The target is a bacterial G:T/U mismatch-specific DNA glycosylase.

Target sequence: MKHPFKPFFDKNSKILILGSFPSIKSRELGFYYQNKNNRFWKILEAVYHLKKGELKDIKAQKFFLKEHNIALWDVVQSCEIKNSSDSTIKNPQINDLTLILNQAKIQTIALSGKKAFELFQKSSFYQQYISSSNQGILNYAKEWDIRLLSLPSSSSANAKFKDEDLIKEYKKIKH

Starting binder: MLTEEEEMQREARRLLALAAKHGVFGLSEEDKEAVREFVRRYGEPYGKKLLVRTLEFIASALEQ

The predicted pose of the binder on its target:
Amino acid sequence: MKHPFKPFFDKNSKILILGSFPSIKSRELGFYYQNKNNRFWKILEAVYHLKKGELKDIKAQKFFLKEHNIALWDVVQSCEIKNSSDSTIKNPQINDLTLILNQAKIQTIALSGKKAFELFQKSSFYQQYISSSNQGILNYAKEWDIRLLSLPSSSSANAKFKDEDLIKEYKKIKH
Amino acid sequence: MLTEEEEMQREARRLLALAAKHGVFGLSEEDKEAVREFVRRYGEPYGKKLLVRTLEFIASALEQ
């Protein structure tokens, strides 16, 4: 199964948030984090001090992301998957992050969830990030100082993290 | 004799090599704890160094 929609970004994007692969509901609606049990949009409302429910529809979500220079994508370009379960992902093909990094001056890459992080480790970007003898200075565009963040999954299935815990962690995307 | 910063860099490179070899979640429990201890010891004094920020990123993933 191929990722059924494009990354959401523009030249002004500064924060890139990566999941693993979209849920069934997200694939049906053609946008990120549309499963009713995903707290992502609710958490961003709190992080950015918006009114509850302000990010309830995709049009509002897109305006918000553009206003705050946030890009959304996923680590997986294609895979075998059953339902929306990240644990069933097999034979993943990893997206080439240079497609965004060459078009926007991303300052922060945040991985949402353990599966996204695991798969991100397979990317050529991450492997170059940790394997260089100049590990403290990555040569992606030579001016880059890209901060990496690991964030807990916003899925309601992640019972370890209550909403207030998620809000605290997701605030880190703001610098 | 190594300085504190040289000791930090040596340990950081060792831990990053282990993470690259085994994957972060494939680290032994001993090596996971070594990553946590590294961040506790060096996170504040060297937090602007990319080696340290990378290990902080890895450590944060271990807590998920």

All structures and binding changes described here are computed predictions, not laboratory measurements.

Q: The first step is p.Leu50Phe, in the binder's third helix, where Leu50 rests against the target's Tyr129. If a binder differs from the starting design only by this swap, how does its predicted affinity compare?

A: It is comparable, so the starting design remains the running best. Phe50 keeps the Tyr129 contact and also reaches the target's Ala141, but the extra nonpolar surface seems to add little.

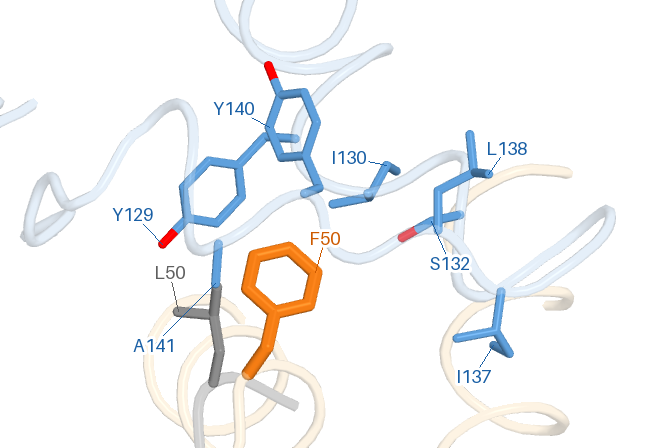
The p.Leu50Phe swap near the target's Tyr129 and Ala141, with the old side chain gray, the new one orange and target residues blue. These views use one predicted model apiece and draw its polar contacts as dashes; only those that persist from model to model count as bonds in the text.

Q: The binder's next residue, Leu51, has no consistent contact with the target. Is p.Leu51Tyr predicted to be at least as good as the running best?

A: Yes, it matches it, and the running best is unchanged. Tyr51 reaches the target's Ser133, while the salt bridge from binder Arg53 to target Asp145 disappears. The gain and loss may offset each other.

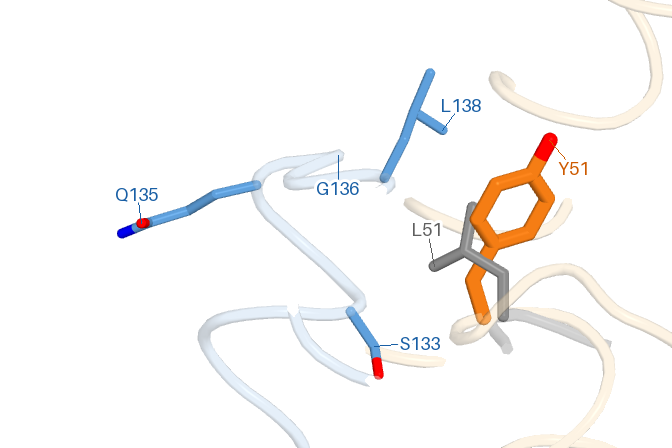
The p.Leu51Tyr swap with the target's Ser133, Gln135 and Leu138.

Q: Back at binder Leu50, beside the target's Tyr129, does p.Leu50Arg improve predicted binding?

A: Yes, and this becomes the running best. Arg50 still lies against Tyr129, and adds a hydrogen bond to the backbone of the target's Ala141 and a salt bridge with its Asp145. Arginine probably suits the site because its long stem can cover an aromatic ring while its charged tip reaches polar partners beyond.

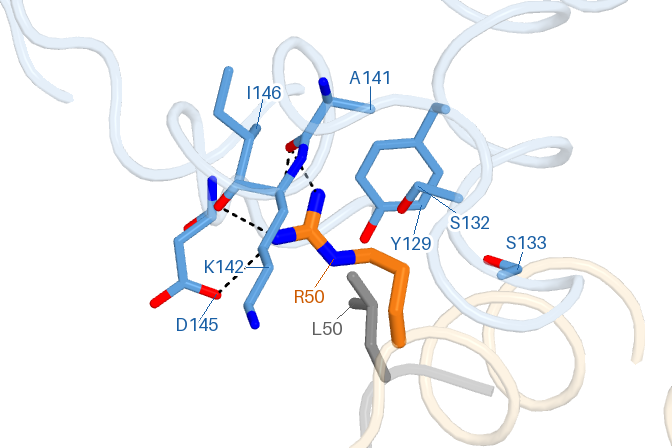
The p.Leu50Arg swap with the target's Tyr129, Ala141 and Asp145.

Q: Val24, in a binder loop, leans on the target's Phe117. Does p.Val24Phe help or harm modelled binding?

A: It harms, so valine stays. Phe24 touches the target's Phe117, Gln121 and Tyr126, but the binder's Phe57 loses its own contact with Tyr126. The larger ring may be crowding a neighbor, so touching more of the target need not mean fitting it better.

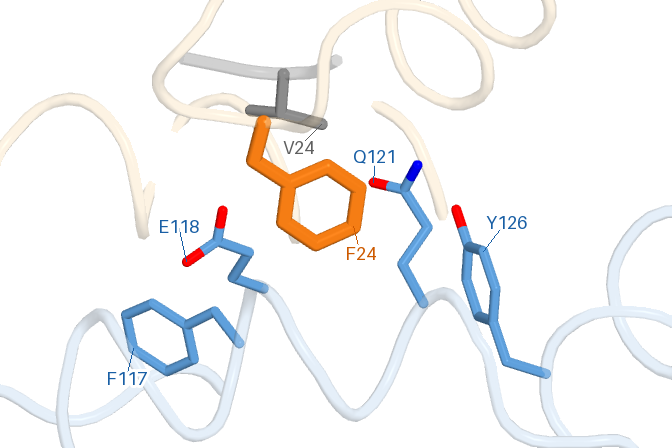
The p.Val24Phe swap with the target's Phe117, Gln121 and Tyr126.

Q: Binder Arg50 now engages the target's Tyr129, Ala141 and Asp145. In the model, does p.Arg50Tyr tighten or loosen the complex?

A: It loosens the modelled complex, and arginine is kept. Tyr50 retains only the Tyr129 contact. Losing the backbone hydrogen bond and salt bridge is the likely cost, consistent with phenylalanine having done no better than leucine here.

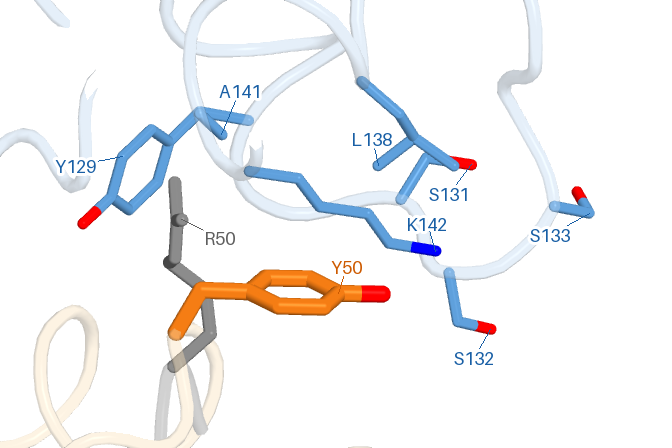
The p.Arg50Tyr swap with the target's Tyr129, Ser133 and Ala141.

Q: Phe57, on the binder's third helix, sits among the target's Leu111, Phe117, Phe120, Tyr126, Leu148, Leu149 and Ser150. Following p.Phe57Asp, how does predicted binding compare with the running best?

A: It is far worse, and the swap is dropped. The model cannot place this binder reliably, so there are no new contacts to read. A short, charged side chain would presumably leave this largely hydrophobic site unfilled and pay heavily for shedding water.

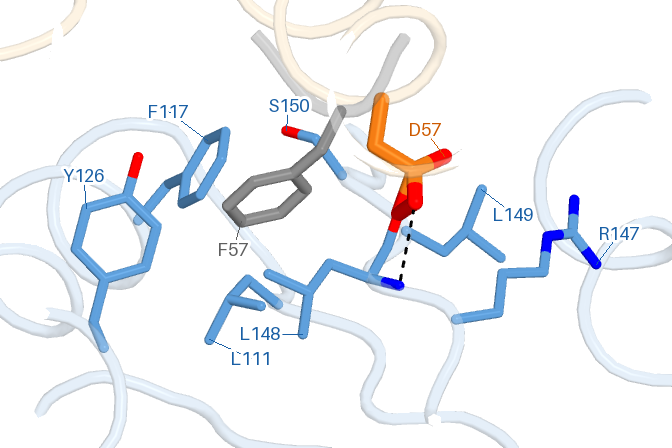
The p.Phe57Asp swap with the target's Leu111, Phe117, Tyr126 and Leu148 to Ser150.

Q: Glu63, at the end of the same helix, only grazes the target's Lys160 and Phe161. Imagine the running best with p.Glu63Gln: what happens to its expected affinity?

A: It is roughly unchanged, and glutamate stays. Gln63 brushes the same residues just as lightly, suggesting that the charge at this peripheral position matters little.

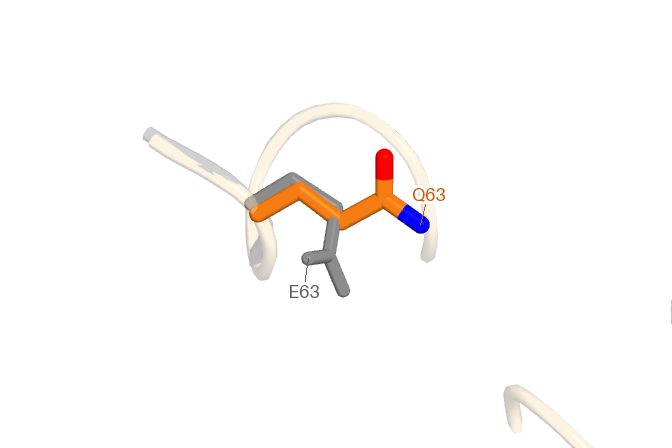
The p.Glu63Gln swap, with no target residue close enough to be drawn.

Q: Phe25, in the binder loop, lies across the target's helical residues Lys114, Phe117 and Glu118. Does p.Phe25Ile clear the bar set by the running best in predicted binding?

A: No, it falls far short and is discarded. No dependable arrangement of the complex emerges. Isoleucine is hydrophobic too, so the site probably needs the reach and flat shape of the ring.

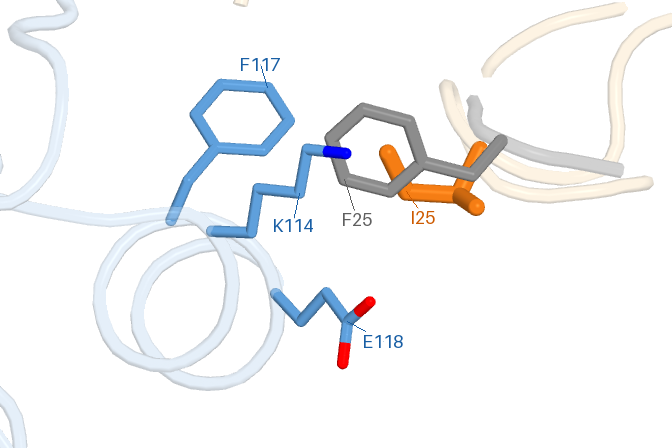
The p.Phe25Ile swap with the target's Lys114, Phe117 and Glu118.

Q: The binder's terminal Gln64 hydrogen-bonds to the side chain and backbone of the target's Ser150, touches its Leu151, Pro152 and Phe161, and makes a backbone hydrogen bond to its Lys160. Is p.Gln64Glu a predicted improvement?

A: No, it is a regression, so glutamine remains. Glu64 keeps nearly the same contacts, with a hydrogen bond to the backbone of Leu151 replacing the one to the backbone of Ser150. Partly burying a negative charge may be costly, but the contacts alone do not explain the drop.

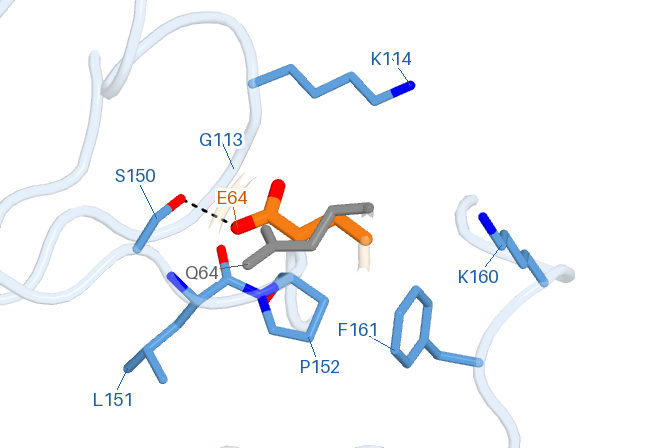
The p.Gln64Glu swap with the target's Ser150, Leu151, Pro152, Lys160 and Phe161.

Q: Starting again from binder Gln64, with its hydrogen bonds to the target's Ser150 and Lys160, does p.Gln64Ile help or harm computed binding?

A: Neither, really, and the running best stands. Ile64 gives up those bonds and nestles against the target's Lys114, Ser150, Leu151 and Pro152, while binder Arg50 gains a hydrogen bond to the backbone of target Tyr129. Position 64 apparently accepts nonpolar contact in place of hydrogen bonding.

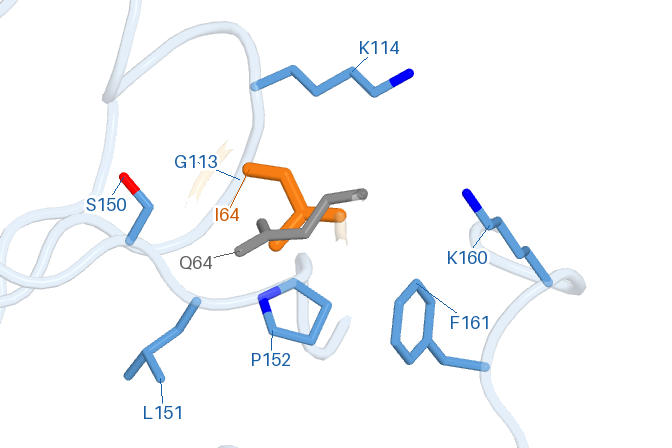
The p.Gln64Ile swap with the target's Lys114, Ser150, Leu151 and Pro152.

Q: Ala61, one helical turn from Phe57 on the binder, touches the target's Phe117. Does p.Ala61Phe tighten or loosen the modelled complex?

A: It tightens it in the model, giving a new running best. Phe61 contacts the target's Leu111, Gly113, Lys114, Phe117 and Ser150, probably filling space that alanine left open between helix and strands.

The surroundings adjust too. Binder Val24 gains contact and a backbone hydrogen bond with target Gln121, and binder Ser60 now hydrogen-bonds to target Ser150. Meanwhile binder Phe57 loses the target's Phe120 and Tyr126, and binder Gln64 loses its bond to the Ser150 backbone.

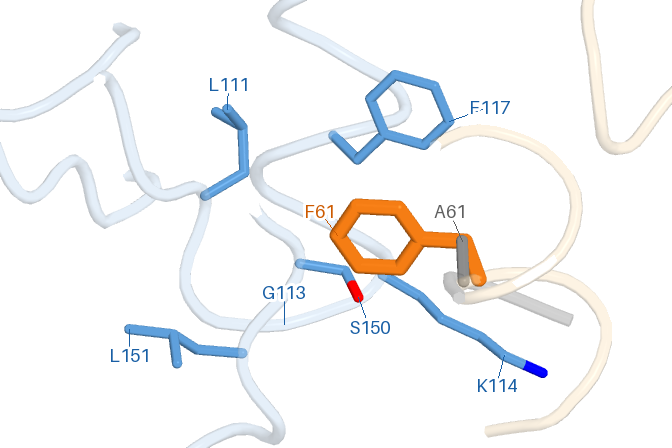
The p.Ala61Phe swap with the target's Leu111, Gly113, Lys114, Phe117 and Ser150.

Q: Binder Phe25 still covers the target's Lys114, Phe117 and Glu118. After p.Phe25Tyr, how does the binder compare with the running best?

A: It is predicted to bind far worse, and phenylalanine stays. Tyr25 touches the same residues, so the contacts offer no explanation. The added hydroxyl may lack room or a partner, which would mean that an aromatic ring alone is not enough.

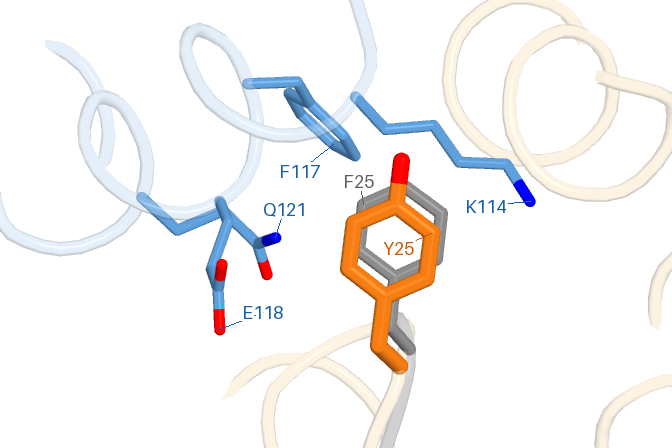
The p.Phe25Tyr swap with the target's Lys114, Phe117, Glu118 and Gln121.

Q: In the current model, binder Arg50 rests on the target's Tyr129 and hydrogen-bonds to it, to Ser133 and to the backbone of Trp144. How would a version differing only by p.Arg50Leu compare in predicted affinity?

A: Its predicted affinity is lower, so arginine is retained. Leu50 makes none of those bonds and only skims Tyr129. Arginine's partners vary between models, but its ability to reach polar groups appears to matter both before and after Phe61 is added.

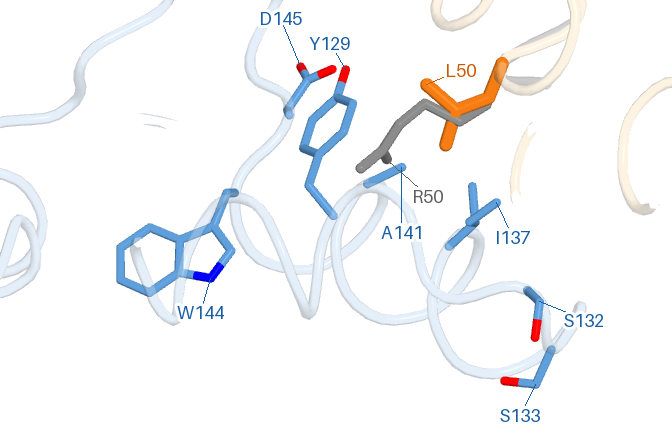
The p.Arg50Leu swap with the target's Tyr129, Ser133, Trp144 and Asp145.

Q: Ala20, in the binder's first helix, makes no regular contact with the target. Is p.Ala20Leu expected to bind at least as well as the running best?

A: Yes, it surpasses it and takes its place. Leu20 reaches Gln127 and Ile130 on a target helix, and binder Gln64 gains a hydrogen bond to the backbone of target Leu151. The longer nonpolar side chain likely bridges a gap and widens the interface.

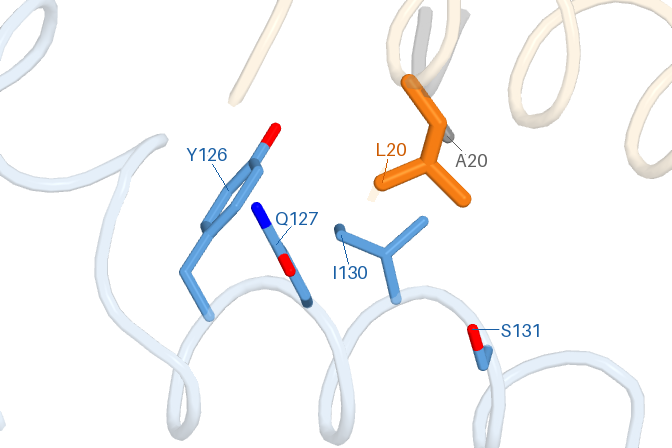
The p.Ala20Leu swap with the target's Tyr126, Gln127, Ile130 and Ser131.

Q: Returning to binder Phe25, against the target's Lys114, Phe117 and Glu118, does p.Phe25Val improve modelled binding?

A: No, it is a large regression and is not kept. As with isoleucine, the model finds no convincing placement for the binder. Taken with the tyrosine result, this suggests a site closely matched to phenylalanine's size, shape and nonpolar edge.

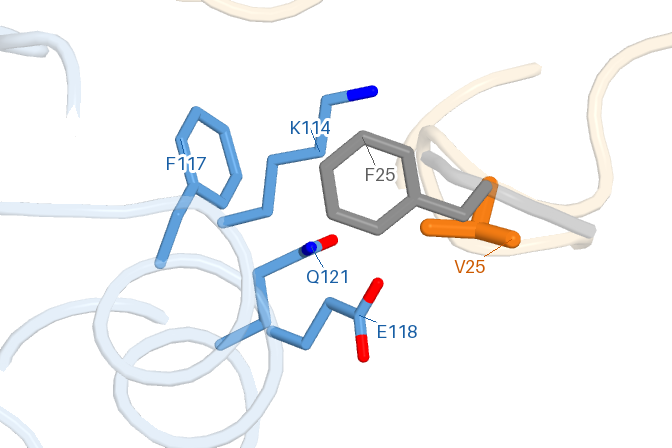
The p.Phe25Val swap with the target's Lys114, Phe117, Glu118 and Gln121.

Q: Ser60, in the binder's third helix, hydrogen-bonds to the target's Ser150. Does p.Ser60Ala help or harm predicted binding?

A: It helps, and the variant becomes the running best. Ala60 has only slight contact with Ser150, which binder Gln64 now hydrogen-bonds to instead. Serine may have been competing for that partner, and alanine also generally favors a helix more than serine does.

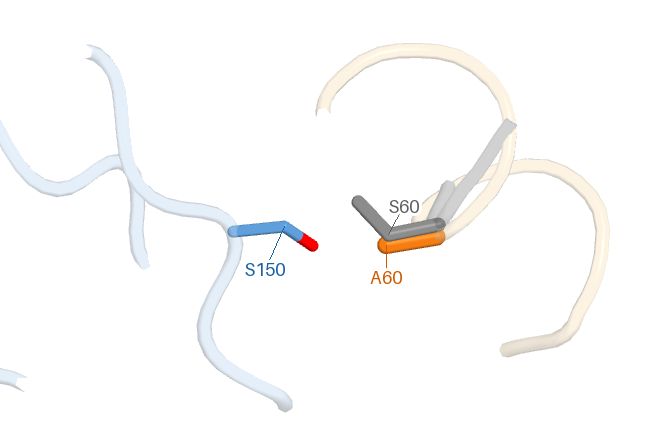
The p.Ser60Ala swap with the target's Ser150.

Q: Binder Arg50 lies along the target's Tyr129 and hydrogen-bonds to the backbones of Tyr129 and Trp144. Does p.Arg50Ile tighten or loosen the computed complex?

A: It loosens the computed complex greatly, and arginine stays. The binder's position becomes too uncertain to assign contacts. Like leucine, isoleucine cannot make arginine's side-chain hydrogen bonds, and its branching close to the backbone may also fit this helical position poorly.

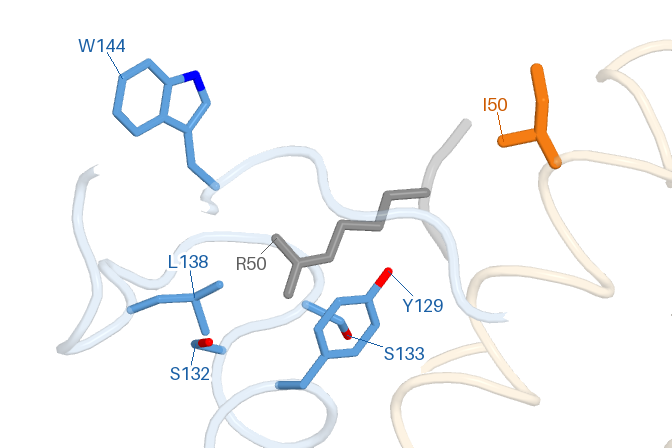
The p.Arg50Ile variant laid onto the earlier design's pose, with the target's Tyr129, Ser133 and Trp144.

The best design overall carries p.Ala20Leu/p.Leu50Arg/p.Ser60Ala/p.Ala61Phe. It is predicted to bind far better than the starting design, and its interface is modelled with confidence.

Final binder: MLTEEEEMQREARRLLALALKHGVFGLSEEDKEAVREFVRRYGEPYGKKRLVRTLEFIAAFLEQ

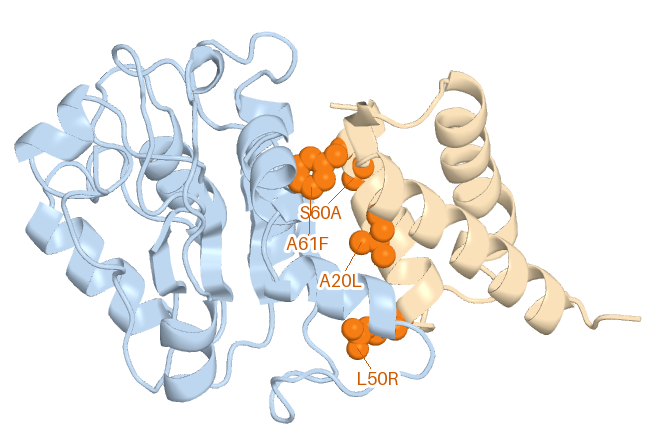
The whole final complex, with the target pale blue, the binder pale orange and the side chains that differ from the start as orange spheres.

The predictions favor a binder that surrounds the target's Phe117 with well-fitted nonpolar side chains. That means phenylalanine at binder positions 57 and 61, extending toward the target's Leu111 and Ser150, and at position 25, over the target's Lys114 and Glu118, with a compact valine at 24. Leucine at binder position 20 extends the interface to the target's Gln127 and Ile130.

At the edges, they favor arginine at binder position 50, which can lie on the target's Tyr129 and hydrogen-bond to nearby backbone, and alanine at 60 beside the target's Ser150. Binder position 64 accepts glutamine or isoleucine, and the swaps tried at 51 and 63 make little difference.

The predictions argue against a negative charge at binder positions 57 or 64, a bulky ring at 24, leucine, isoleucine or tyrosine in place of Arg50, and any of the replacements tried for Phe25, even one as similar as tyrosine.